The target is a DUF3052 domain-containing protein from Actinomycetota.

Target sequence: MLLVNAPQSLPLDGDACDDGRPEPYDVILLFCPDAAALREGFAAARERLARDGGLWVCWPKRSSGVATDLSENPVRDHGLAQGLVDNKVCAVDETWSGLRFVYRLRDR

Starting nanobody, numbered sequentially rather than by an antibody scheme: QVKLEESGGGLVQAGRSLRLSCAASEHISNYFALGWFRQAPGKERESVAVIFNIGGLTSYADSVKGRFTISRDNAKKTLYLQMNSLKPEDTAVYYCAAAGLSRRYGDSWGQGTQVTVSS

Here is the predicted structure of the unmutated complex.
């Protein structure tokens, strides 16, 4: 699992962070506080994603109180425009929402 | 705030198994990560096993890989640690914790459960 632009270093041991290898990742979390971060980070994250993996775009929940220009629909629209398809939405934690993008079956 | 209560500890002979449970007061799917930690006498608290809310991913300390398994049951609001092939060096107080991306694990520690492994 790779975390990109995480809001803090996680208090976790092990391999959750980027280890500097060019290996494709099965799970990538891209943290986007706003649409600019989404535009800047999506393509690079997609390139590091395994063809059968999932790229989670994460944005602040409305209930978090954090100002953002992102919500589910703008995030979905961006991922579709970038050639992936969404297949799952859920809370990442109490503050962040996530939308999972995957390669289309024909692109795997 | 989630309230966490550990159970399942005890005195056990080396080579045997224990299963720890951690009961939560609310849905554990609200947290990015859930983990088991331990503190032996005179040592710092250390991470043992972590399970992530997304992807079903797990991480283990090297000293427990292949012997311990973390799991959860969201319907029961419960986190588990299956500890096999126990060794005397596994003797510690075991804690469960829940963490979001904005909080460190130390903000929601339970009381812990003692595991003592005799040779």
């Amino acid at each position: 699992m790779l975390l990109v632009n995480a809001p803090q270093s996680l208090p976790l041991d092990g391999d959750a962070c980027d280890d500097g290898r060019p290996e494709p990742y099965d799970v990538i979390l891209l943290f986007c506080p706003d649409a600019a971060a989404l535009r800047e980070g999506f393509a690079a994250a997609r390139e590091r994603l395994a063809r059968d993996g999932g790229l989670w775009v994460c944005w602040p929940k409305r209930s978090s109180g954090v100002a953002t220009d992102l919500s589910e629909n703008p995030v979905r629209d961006h991922g579709l425009a970038q050639g992936l398809v969404d297949n799952k939405v859920c809370a990442v934690d109490e503050t962040w929402s996530g939308l999972r993008f995957v390669y289309r079956l024909r692109d795997r | 705030q989630v309230k966490l209560e550990e159970s399942g500890g005890g005195l056990v002979q080396a080579g045997r198994s224990l299963r720890l449970s951690c009961a939560a007061s609310e849905h554990i799917s609200n947290y990015f990560a859930l983990g088991w930690f331990r503190q032996a006498p005179g040592k710092e608290r250390e991470s043992v096993a972590v399970i992530f809310n997304i992807g079903g991913l797990t991480s283990y300390a090297d000293s427990v890989k292949g012997r311990f398994t973390i799991s959860r049951d969201n319907a029961k609001k419960t986190l588990y640690l299956q500890m096999n092939s126990l060794k005397p060096e596994d003797t510690a107080v075991y804690y469960c914790a829940a963490a979001g991306l904005s909080r460190r694990y130390g903000d929601s520690w339970g009381q812990g459960t003692q595991v003592t492994v005799s040779s």

All structures and binding effects described here are computed predictions, not experimental measurements.

## Variant 1: Positions 52, 100, 102 and 105

The binder receives four edits: phenylalanine 52 to threonine in CDR2, and glycine 100 to serine, serine 102 to glycine and tyrosine 105 to glycine in CDR3. The starting design, which is the current lead, has no reliable placement on the target, so its contacts are unknown. In this variant, recognition of the target is predicted to be poorer. It also lacks a reliable placement, leaving the loss unexplained, and the edits are dropped.

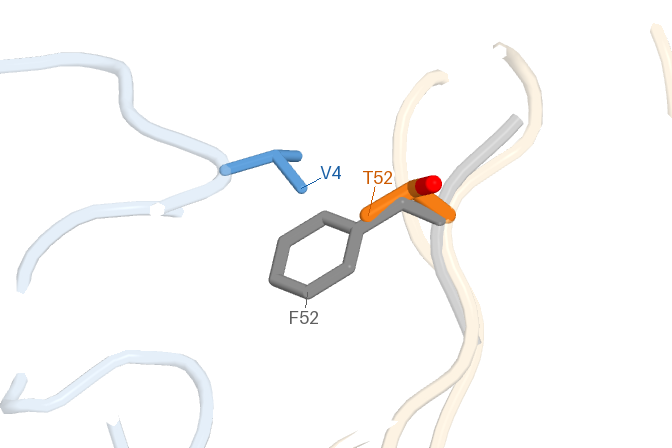
Phenylalanine 52 to threonine near target Val4, with the old binder overlaid on the new pose; close-ups show old side chains in gray, new ones in orange and target residues in blue. Only one of the repeated predictions is pictured each time, with dashes for its possible hydrogen bonds; only those that persist from model to model count as bonds in the text.

## Variant 2: Position 32

The edit is phenylalanine 32 to histidine, at a CDR1 site with no assignable contacts. From what the model says, it likely diminishes binding, and Phe32 stays. The pose remains uncertain, although a smaller, more polar ring may offer less hydrophobic surface to bury.

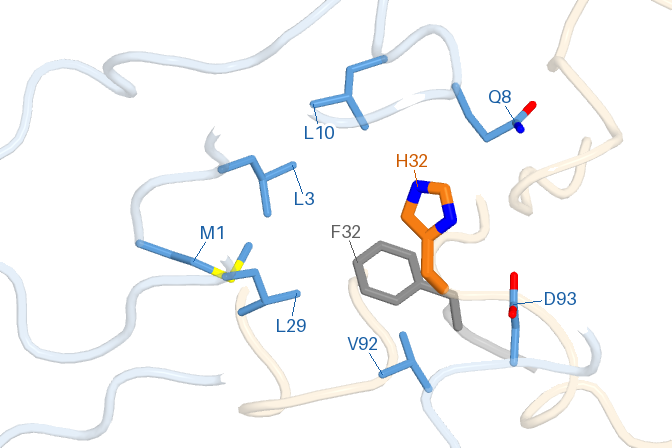
Phenylalanine 32 to histidine, with target Leu3, Leu10, Leu29 and Val92.

## Variant 3: Position 102

Serine 102 to glycine is now made alone, removing a CDR3 side chain whose partners are unknown. Relative to the current lead, this variant is predicted to bind worse. Neither design docks clearly enough to show why, and the serine is retained.

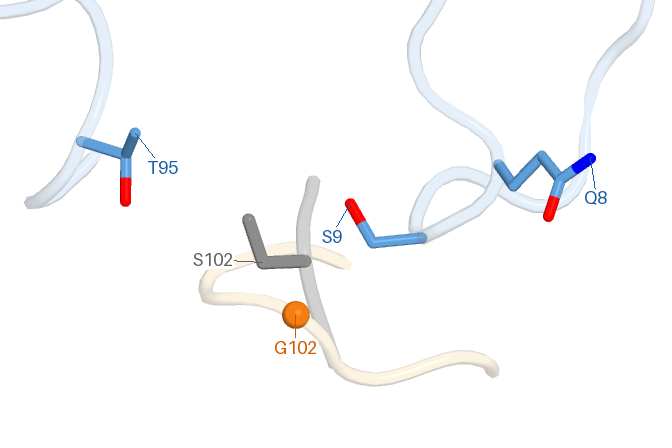
Serine 102 to glycine, with target Gln8, Ser9 and Thr95.

## Variant 4: Position 52

Phenylalanine 52 to tyrosine adds a hydroxyl to a CDR2 ring with no established contacts. Following this edit, the target is expected to be bound about as well as by the current lead. The placement is still unresolved, and the edit is not kept.

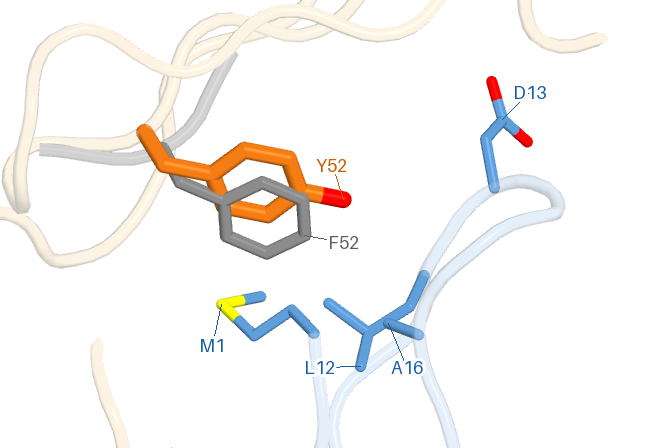
Phenylalanine 52 to tyrosine, with target Met1, Leu12, Asp13 and Ala16.

## Variant 5: Position 55

Glycine 55 to glutamate puts an acidic side chain at a CDR2 site with no known partners. With this edit, predicted binding to the target gets far better, and the variant becomes the current lead.

A well-defined pose now appears. Binder Glu55 rests against target Val27 and Trp56, hydrogen-bonds to that tryptophan and forms a salt bridge with target Arg100, all on strands. Glutamate plausibly anchors the loop because its methylene groups can cover nonpolar surface while its carboxylate meets a donor and a positive charge. Glycine offers neither feature.

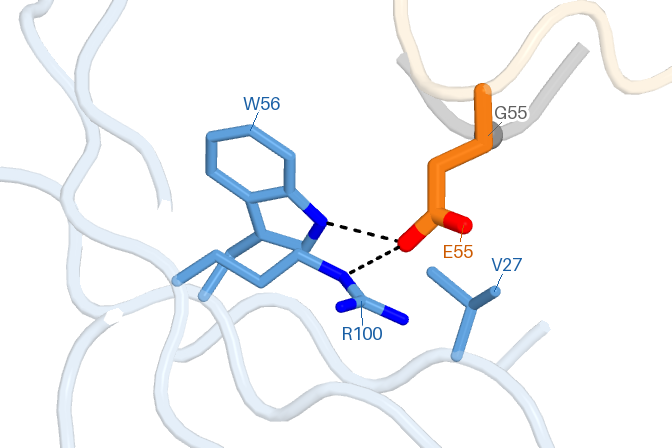
Glycine 55 to glutamate, with target Val27, Trp56 and Arg100.

## Variant 6: Positions 53 and 54

The CDR2 edits are asparagine 53 to arginine and isoleucine 54 to arginine. Binder Asn53 hydrogen-bonds to the backbone of target Val92, and Ile54 lies against target Leu29, Trp56 and Val92. In the double variant, predicted recognition of the target is far poorer, and the pair is discarded.

The defined pose is lost. Long, charged side chains probably suit this hydrophobic strand surface poorly, although the two edits cannot be judged separately.

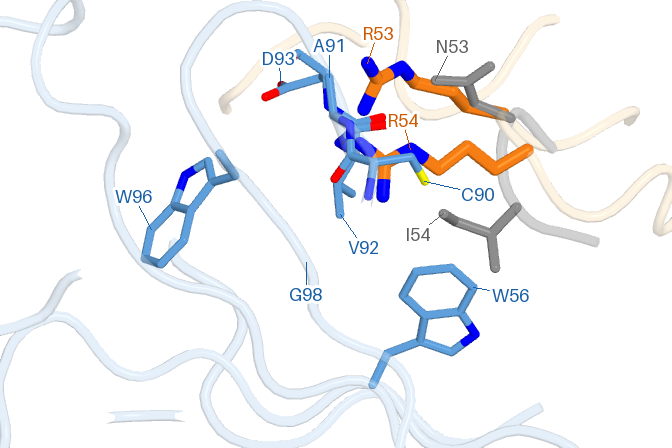
Asparagine 53 and isoleucine 54 to arginine, overlaid on the earlier pose, with target Trp56, Val92 and Asp93.

## Variant 7: Position 107

Aspartate 107 to serine removes a charge from a CDR3 residue that makes no lasting target contact. From what the model says, this likely has little effect on binding. Serine does not engage the target either, which may explain the indifference. The current lead keeps Asp107.

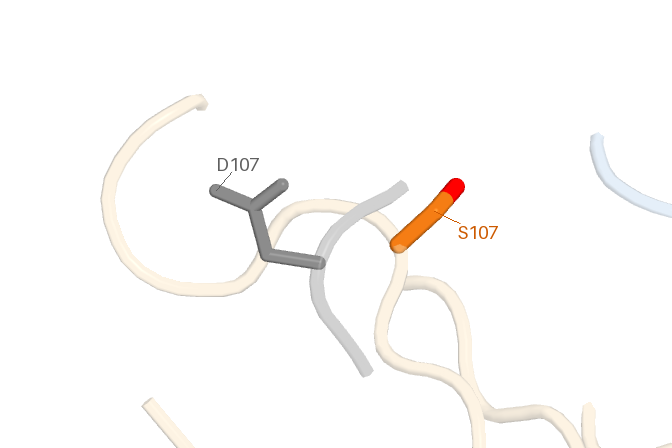
Aspartate 107 to serine, with the old binder overlaid on the new pose and no target residue near enough to draw.

## Variant 8: Positions 55 and 101

Glutamate 55 to leucine is paired with leucine 101 to asparagine. Binder Glu55 engages target Val27, Trp56 and Arg100. In CDR3, Leu101 contacts target Pro7, Leu10, Phe31, Asp93 and Trp96, and its backbone hydrogen-bonds to that aspartate. Relative to the current lead, this variant is predicted to bind far worse.

It has no dependable pose and is dropped. Leucine cannot form the salt bridge at 55, and asparagine brings a polar amide to a largely hydrophobic site at 101. Either or both could be responsible.

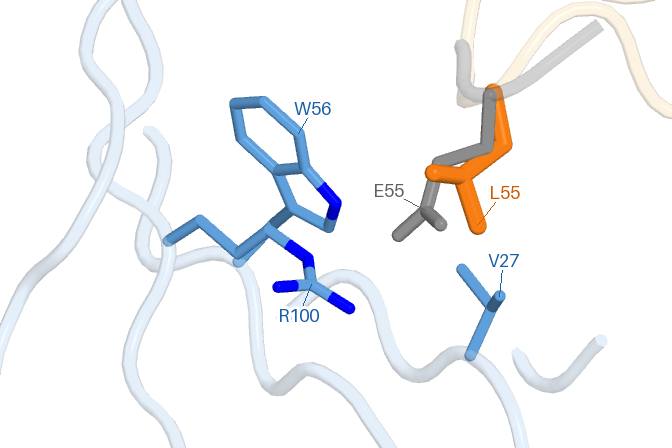
Glutamate 55 to leucine, overlaid on the earlier pose, with target Val27, Trp56 and Arg100.

## Variant 9: Positions 34, 102, 106 and 107

The edits are leucine 34 to methionine in CDR1, and serine 102 to glycine, glycine 106 to proline and aspartate 107 to phenylalanine in CDR3. Only Ser102 reaches the target, grazing its Gln8, Asp93 and Thr95. Following these edits, the target is expected to be bound about as well as by the current lead.

Binder Gly102 keeps those light contacts, and Phe107 meets target Pro11. That addition may be minor or offset by the other edits, and none is kept.

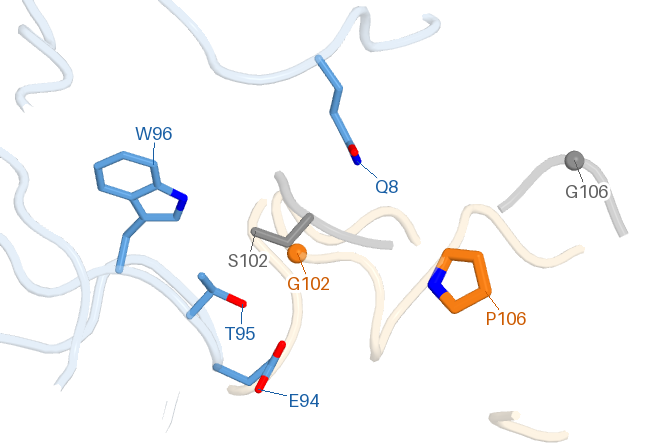
Serine 102 to glycine and glycine 106 to proline, with target Gln8, Glu94, Thr95 and Trp96.

## Variant 10: Position 50

Valine 50 to phenylalanine enlarges a CDR2 residue that touches target Leu12. Here, predicted binding stays about where it is, and valine remains.

The ring meets the same leucine, while target Pro11 trades contact with binder Ala99 for Tyr105. The extra bulk seems to rearrange the packing without improving it.

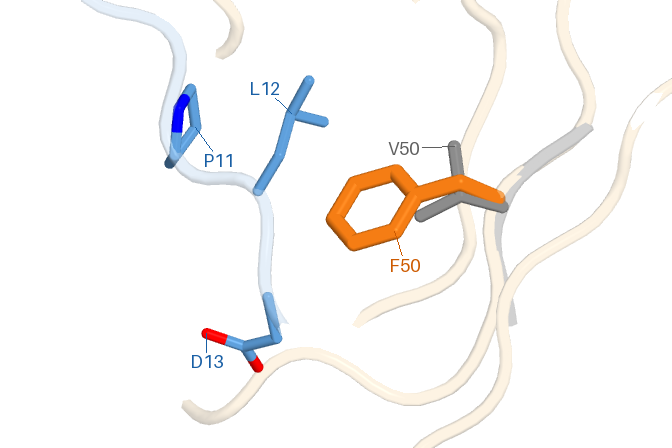
Valine 50 to phenylalanine, with target Pro11, Leu12 and Asp13.

## Variant 11: Position 103

Arginine 103 to glutamine neutralizes a CDR3 residue that only brushes target Gln8. In this variant, predicted recognition of the target is essentially intact. Glutamine makes the same glancing contact, suggesting that the charge matters little. The current lead is unchanged.

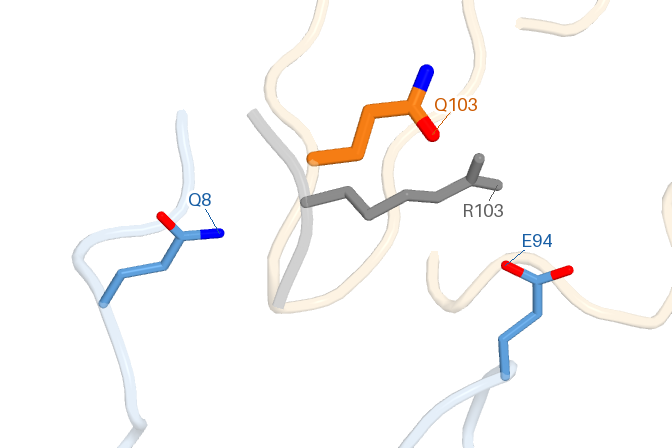
Arginine 103 to glutamine, with target Gln8 and Glu94.

## Variant 12: Position 32

Phenylalanine 32 to tryptophan enlarges the CDR1 ring lying against target Leu3, Leu10, Leu29 and Val92. From what the model says, this likely enhances binding, and the variant becomes the current lead.

The pose shifts, and Trp32 contacts target Leu3, Ala6, Leu12, Phe31, Val92 and Asp93. Binder Phe37 and Phe52 gain target Leu10 and Leu3, respectively, and binder Glu55 switches its salt bridge from target Arg100 to Lys88. A broader ring probably fills this mostly hydrophobic patch better, consistent with the earlier loss for histidine.

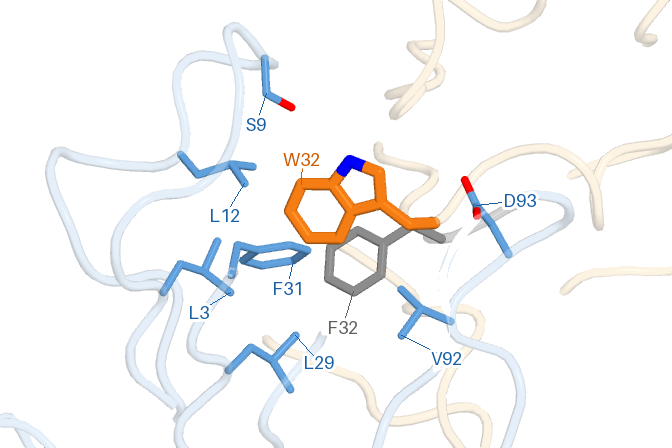
Phenylalanine 32 to tryptophan, with target Leu3, Leu12, Phe31 and Val92.

## Variant 13: Positions 100 and 105

Glycine 100 to arginine accompanies tyrosine 105 to isoleucine in CDR3. The glycine grazes target Gln8, and the tyrosine rests on target Glu94. Relative to the current lead, this variant is predicted to bind worse, and it is dropped.

Binder Arg100 forms a salt bridge with target Glu94, and Ile105 meets target Pro11 and Leu12. However, the pose shifts, separating binder Trp32 from target Phe31 and binder Phe37 from target Leu10 and Pro11. The lost packing may outweigh the salt bridge and the hydrogen bonds gained elsewhere.

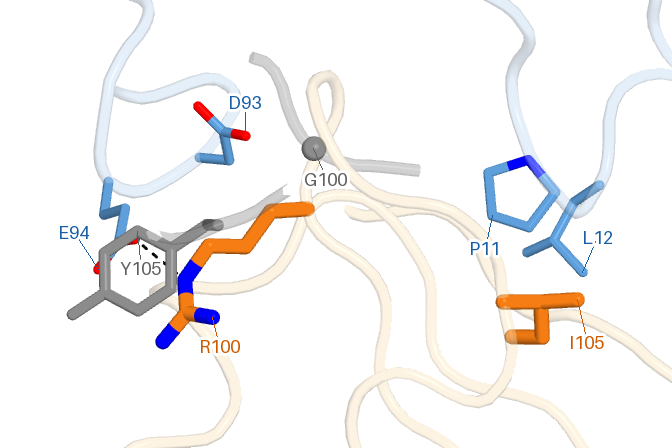
Glycine 100 to arginine and tyrosine 105 to isoleucine, with target Pro11, Leu12 and Glu94.

## Variant 14: Positions 101 and 102

The CDR3 edits are leucine 101 to isoleucine and serine 102 to alanine. The leucine contacts target Pro7, Phe31, Asp93 and Trp96, and the serine touches target Thr95. Following these edits, the target is expected to be bound worse than by the current lead.

Binder Ile101 reaches only target Thr95 and Trp96, and Ala102 has no stable contact. Reduced packing is a plausible cause, though neither edit is isolated. Both are set aside.

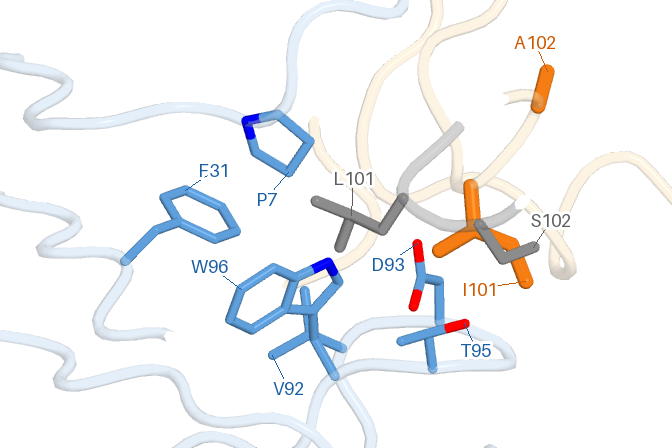
Leucine 101 to isoleucine and serine 102 to alanine, with target Pro7, Phe31, Thr95 and Trp96.

## Variant 15: Positions 28 and 33

Isoleucine 28 to leucine and alanine 33 to isoleucine alter CDR1 residues with no persistent target contact. With this pair, predicted binding gets better, and both edits enter the current lead.

Binder Leu28 stays out of contact, but Ile33 reaches Gln8 and Leu10 in a target loop. Binder Asn53 also gains a hydrogen bond to the backbone of target Ala91, and binder Leu101 meets target Val92. The larger side chain at 33 may fill a gap, although it is not tested alone.

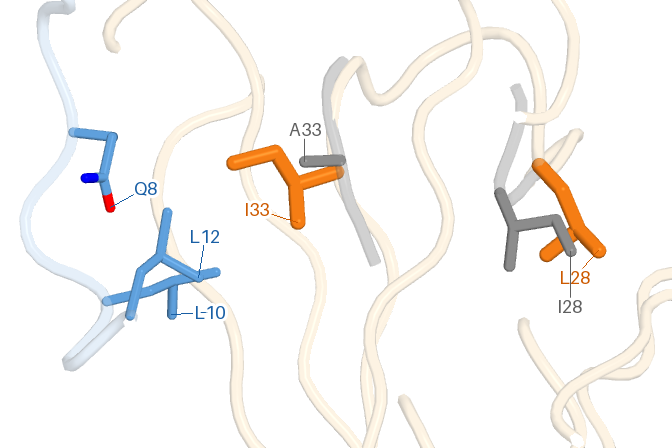
Alanine 33 to isoleucine and isoleucine 28 to leucine, with target Gln8, Leu10 and Leu12.

## Variant 16: Positions 32, 33, 102 and 107

The edits are tryptophan 32 to phenylalanine, isoleucine 33 to glycine, serine 102 to glycine and aspartate 107 to phenylalanine. The tryptophan covers the patch around target Leu3, Phe31 and Val92, and the isoleucine touches target Gln8 and Leu10. The serine grazes target Thr95, while the aspartate now hydrogen-bonds to target Ser9 and touches Leu10. In this variant, predicted recognition is poorer, so the current lead stands.

The pose shifts. Binder Phe32 covers less of the patch, Gly33 only skims target Leu12, and binder Phe37 loses target Leu10 and Pro11. Binder Phe107 meets target Pro11 and Leu12, but such gains apparently fail to offset the losses.

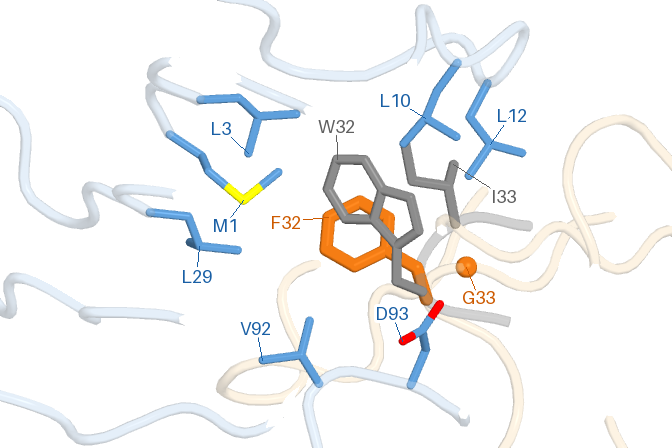
Tryptophan 32 to phenylalanine and isoleucine 33 to glycine, with target Leu3, Leu10, Leu12 and Val92.

## Variant 17: Position 107

Aspartate 107 to serine returns, this time with the aspartate hydrogen-bonded to the backbone and side chain of target Ser9 and resting on Leu10. From what the model says, the edit likely leaves binding about the same, and it is not adopted.

Serine only grazes those residues, while binder Ile33 gains target Leu12 and binder Trp32 loses target Ala6. The hydrogen bonds may contribute little because water can replace them.

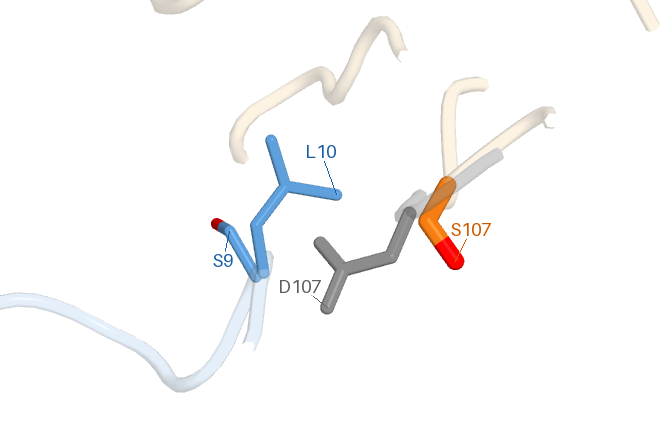
Aspartate 107 to serine, with target Ser9 and Leu10.

## Variant 18: Positions 101, 103, 105 and 107

CDR3 receives leucine 101 to isoleucine, arginine 103 to lysine, tyrosine 105 to arginine and aspartate 107 to serine. The leucine contacts target Pro7, Phe31, Val92, Asp93 and Trp96, and the aspartate engages target Ser9 and Leu10. The other two have no stable partners. Relative to the current lead, this variant is predicted to bind better, and all four edits are carried forward.

Binder Ile101 preserves leucine's contacts, unlike in variant 14, so its fit seems to depend on its surroundings. Binder Lys103 stays free, Ser107 hydrogen-bonds to the backbone of target Ser9, and Arg105 forms a salt bridge with target Glu94. This charge pairing is a plausible source of the gain, but no variant isolates it.

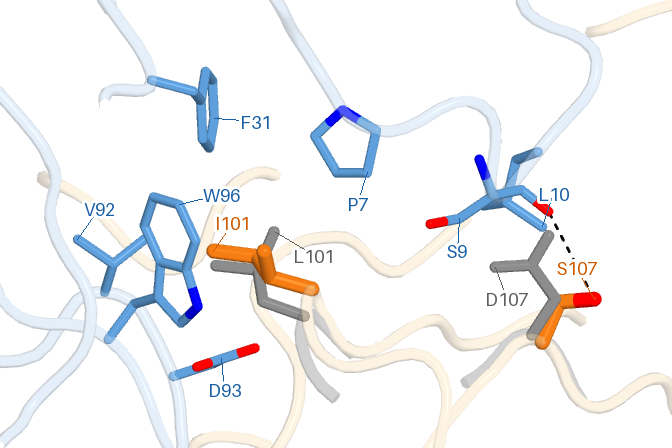
Leucine 101 to isoleucine and aspartate 107 to serine, with target Pro7, Ser9, Phe31 and Trp96.

## Variant 19: Positions 54, 57, 59 and 105

Isoleucine 54 to threonine, leucine 57 to tyrosine and serine 59 to tyrosine in CDR2 join arginine 105 to asparagine in CDR3. The isoleucine contacts target Leu29, Trp56 and Val92, and the leucine touches target Met1 and Val27. The serine has no lasting partner, and the arginine pairs with target Glu94. Following these edits, the target is expected to be bound far worse than by the current lead.

The variant cannot be placed reliably and is dropped. Weaker hydrophobic packing, crowding by tyrosine and loss of the salt bridge could each contribute.

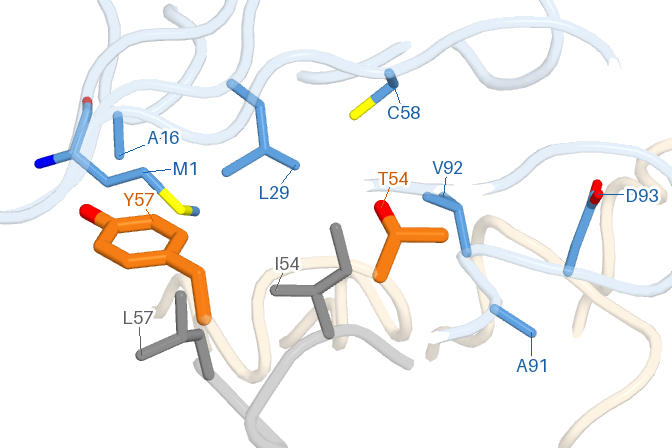
Isoleucine 54 to threonine and leucine 57 to tyrosine, overlaid on the earlier pose, with target Met1, Leu29 and Val92.

## What the target favors

Variant 18 is the best design overall and is predicted to bind far better than the start. Its new residues are Leu28, Trp32, Ile33, Glu55, Ile101, Lys103, Arg105 and Ser107.

Final sequence: QVKLEESGGGLVQAGRSLRLSCAASEHLSNYWILGWFRQAPGKERESVAVIFNIEGLTSYADSVKGRFTISRDNAKKTLYLQMNSLKPEDTAVYYCAAAGISKRRGSSWGQGTQVTVSS

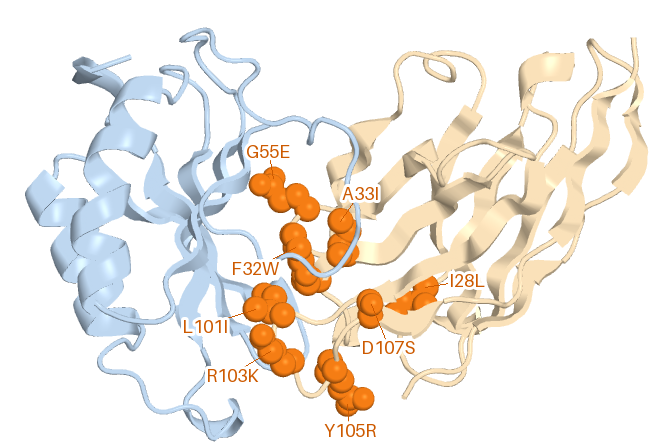
The final complex, with the target in pale blue, the binder in pale orange and side chains that differ from the start as orange spheres.

The predictions favor a hydrophobic interface supported by matched charges. The clearest evidence, from single edits, is for glutamate at binder position 55, facing target Trp56 and Arg100, and tryptophan at 32, covering target Leu3, Phe31 and Val92. Combined edits point to aliphatic side chains at 33, 54, 57 and 101, asparagine at 53 to meet the target backbone, and arginine at 105 opposite target Glu94. In the final model, binder framework residues Phe37 and Trp109 also cover target Leu10 and Pro11, and binder Asn30 pairs with the backbone of target Glu94.

Binder positions 50, 103 and 107 tolerate the single edits tried, whereas no replacement of Ser102 appears in an improved design. The predictions disfavor a smaller or more polar ring at 32 and edit combinations that remove the carboxylate at 55 or put polar residues at 54 or 101. They also suggest that a new salt bridge may not repay the loss of existing hydrophobic packing.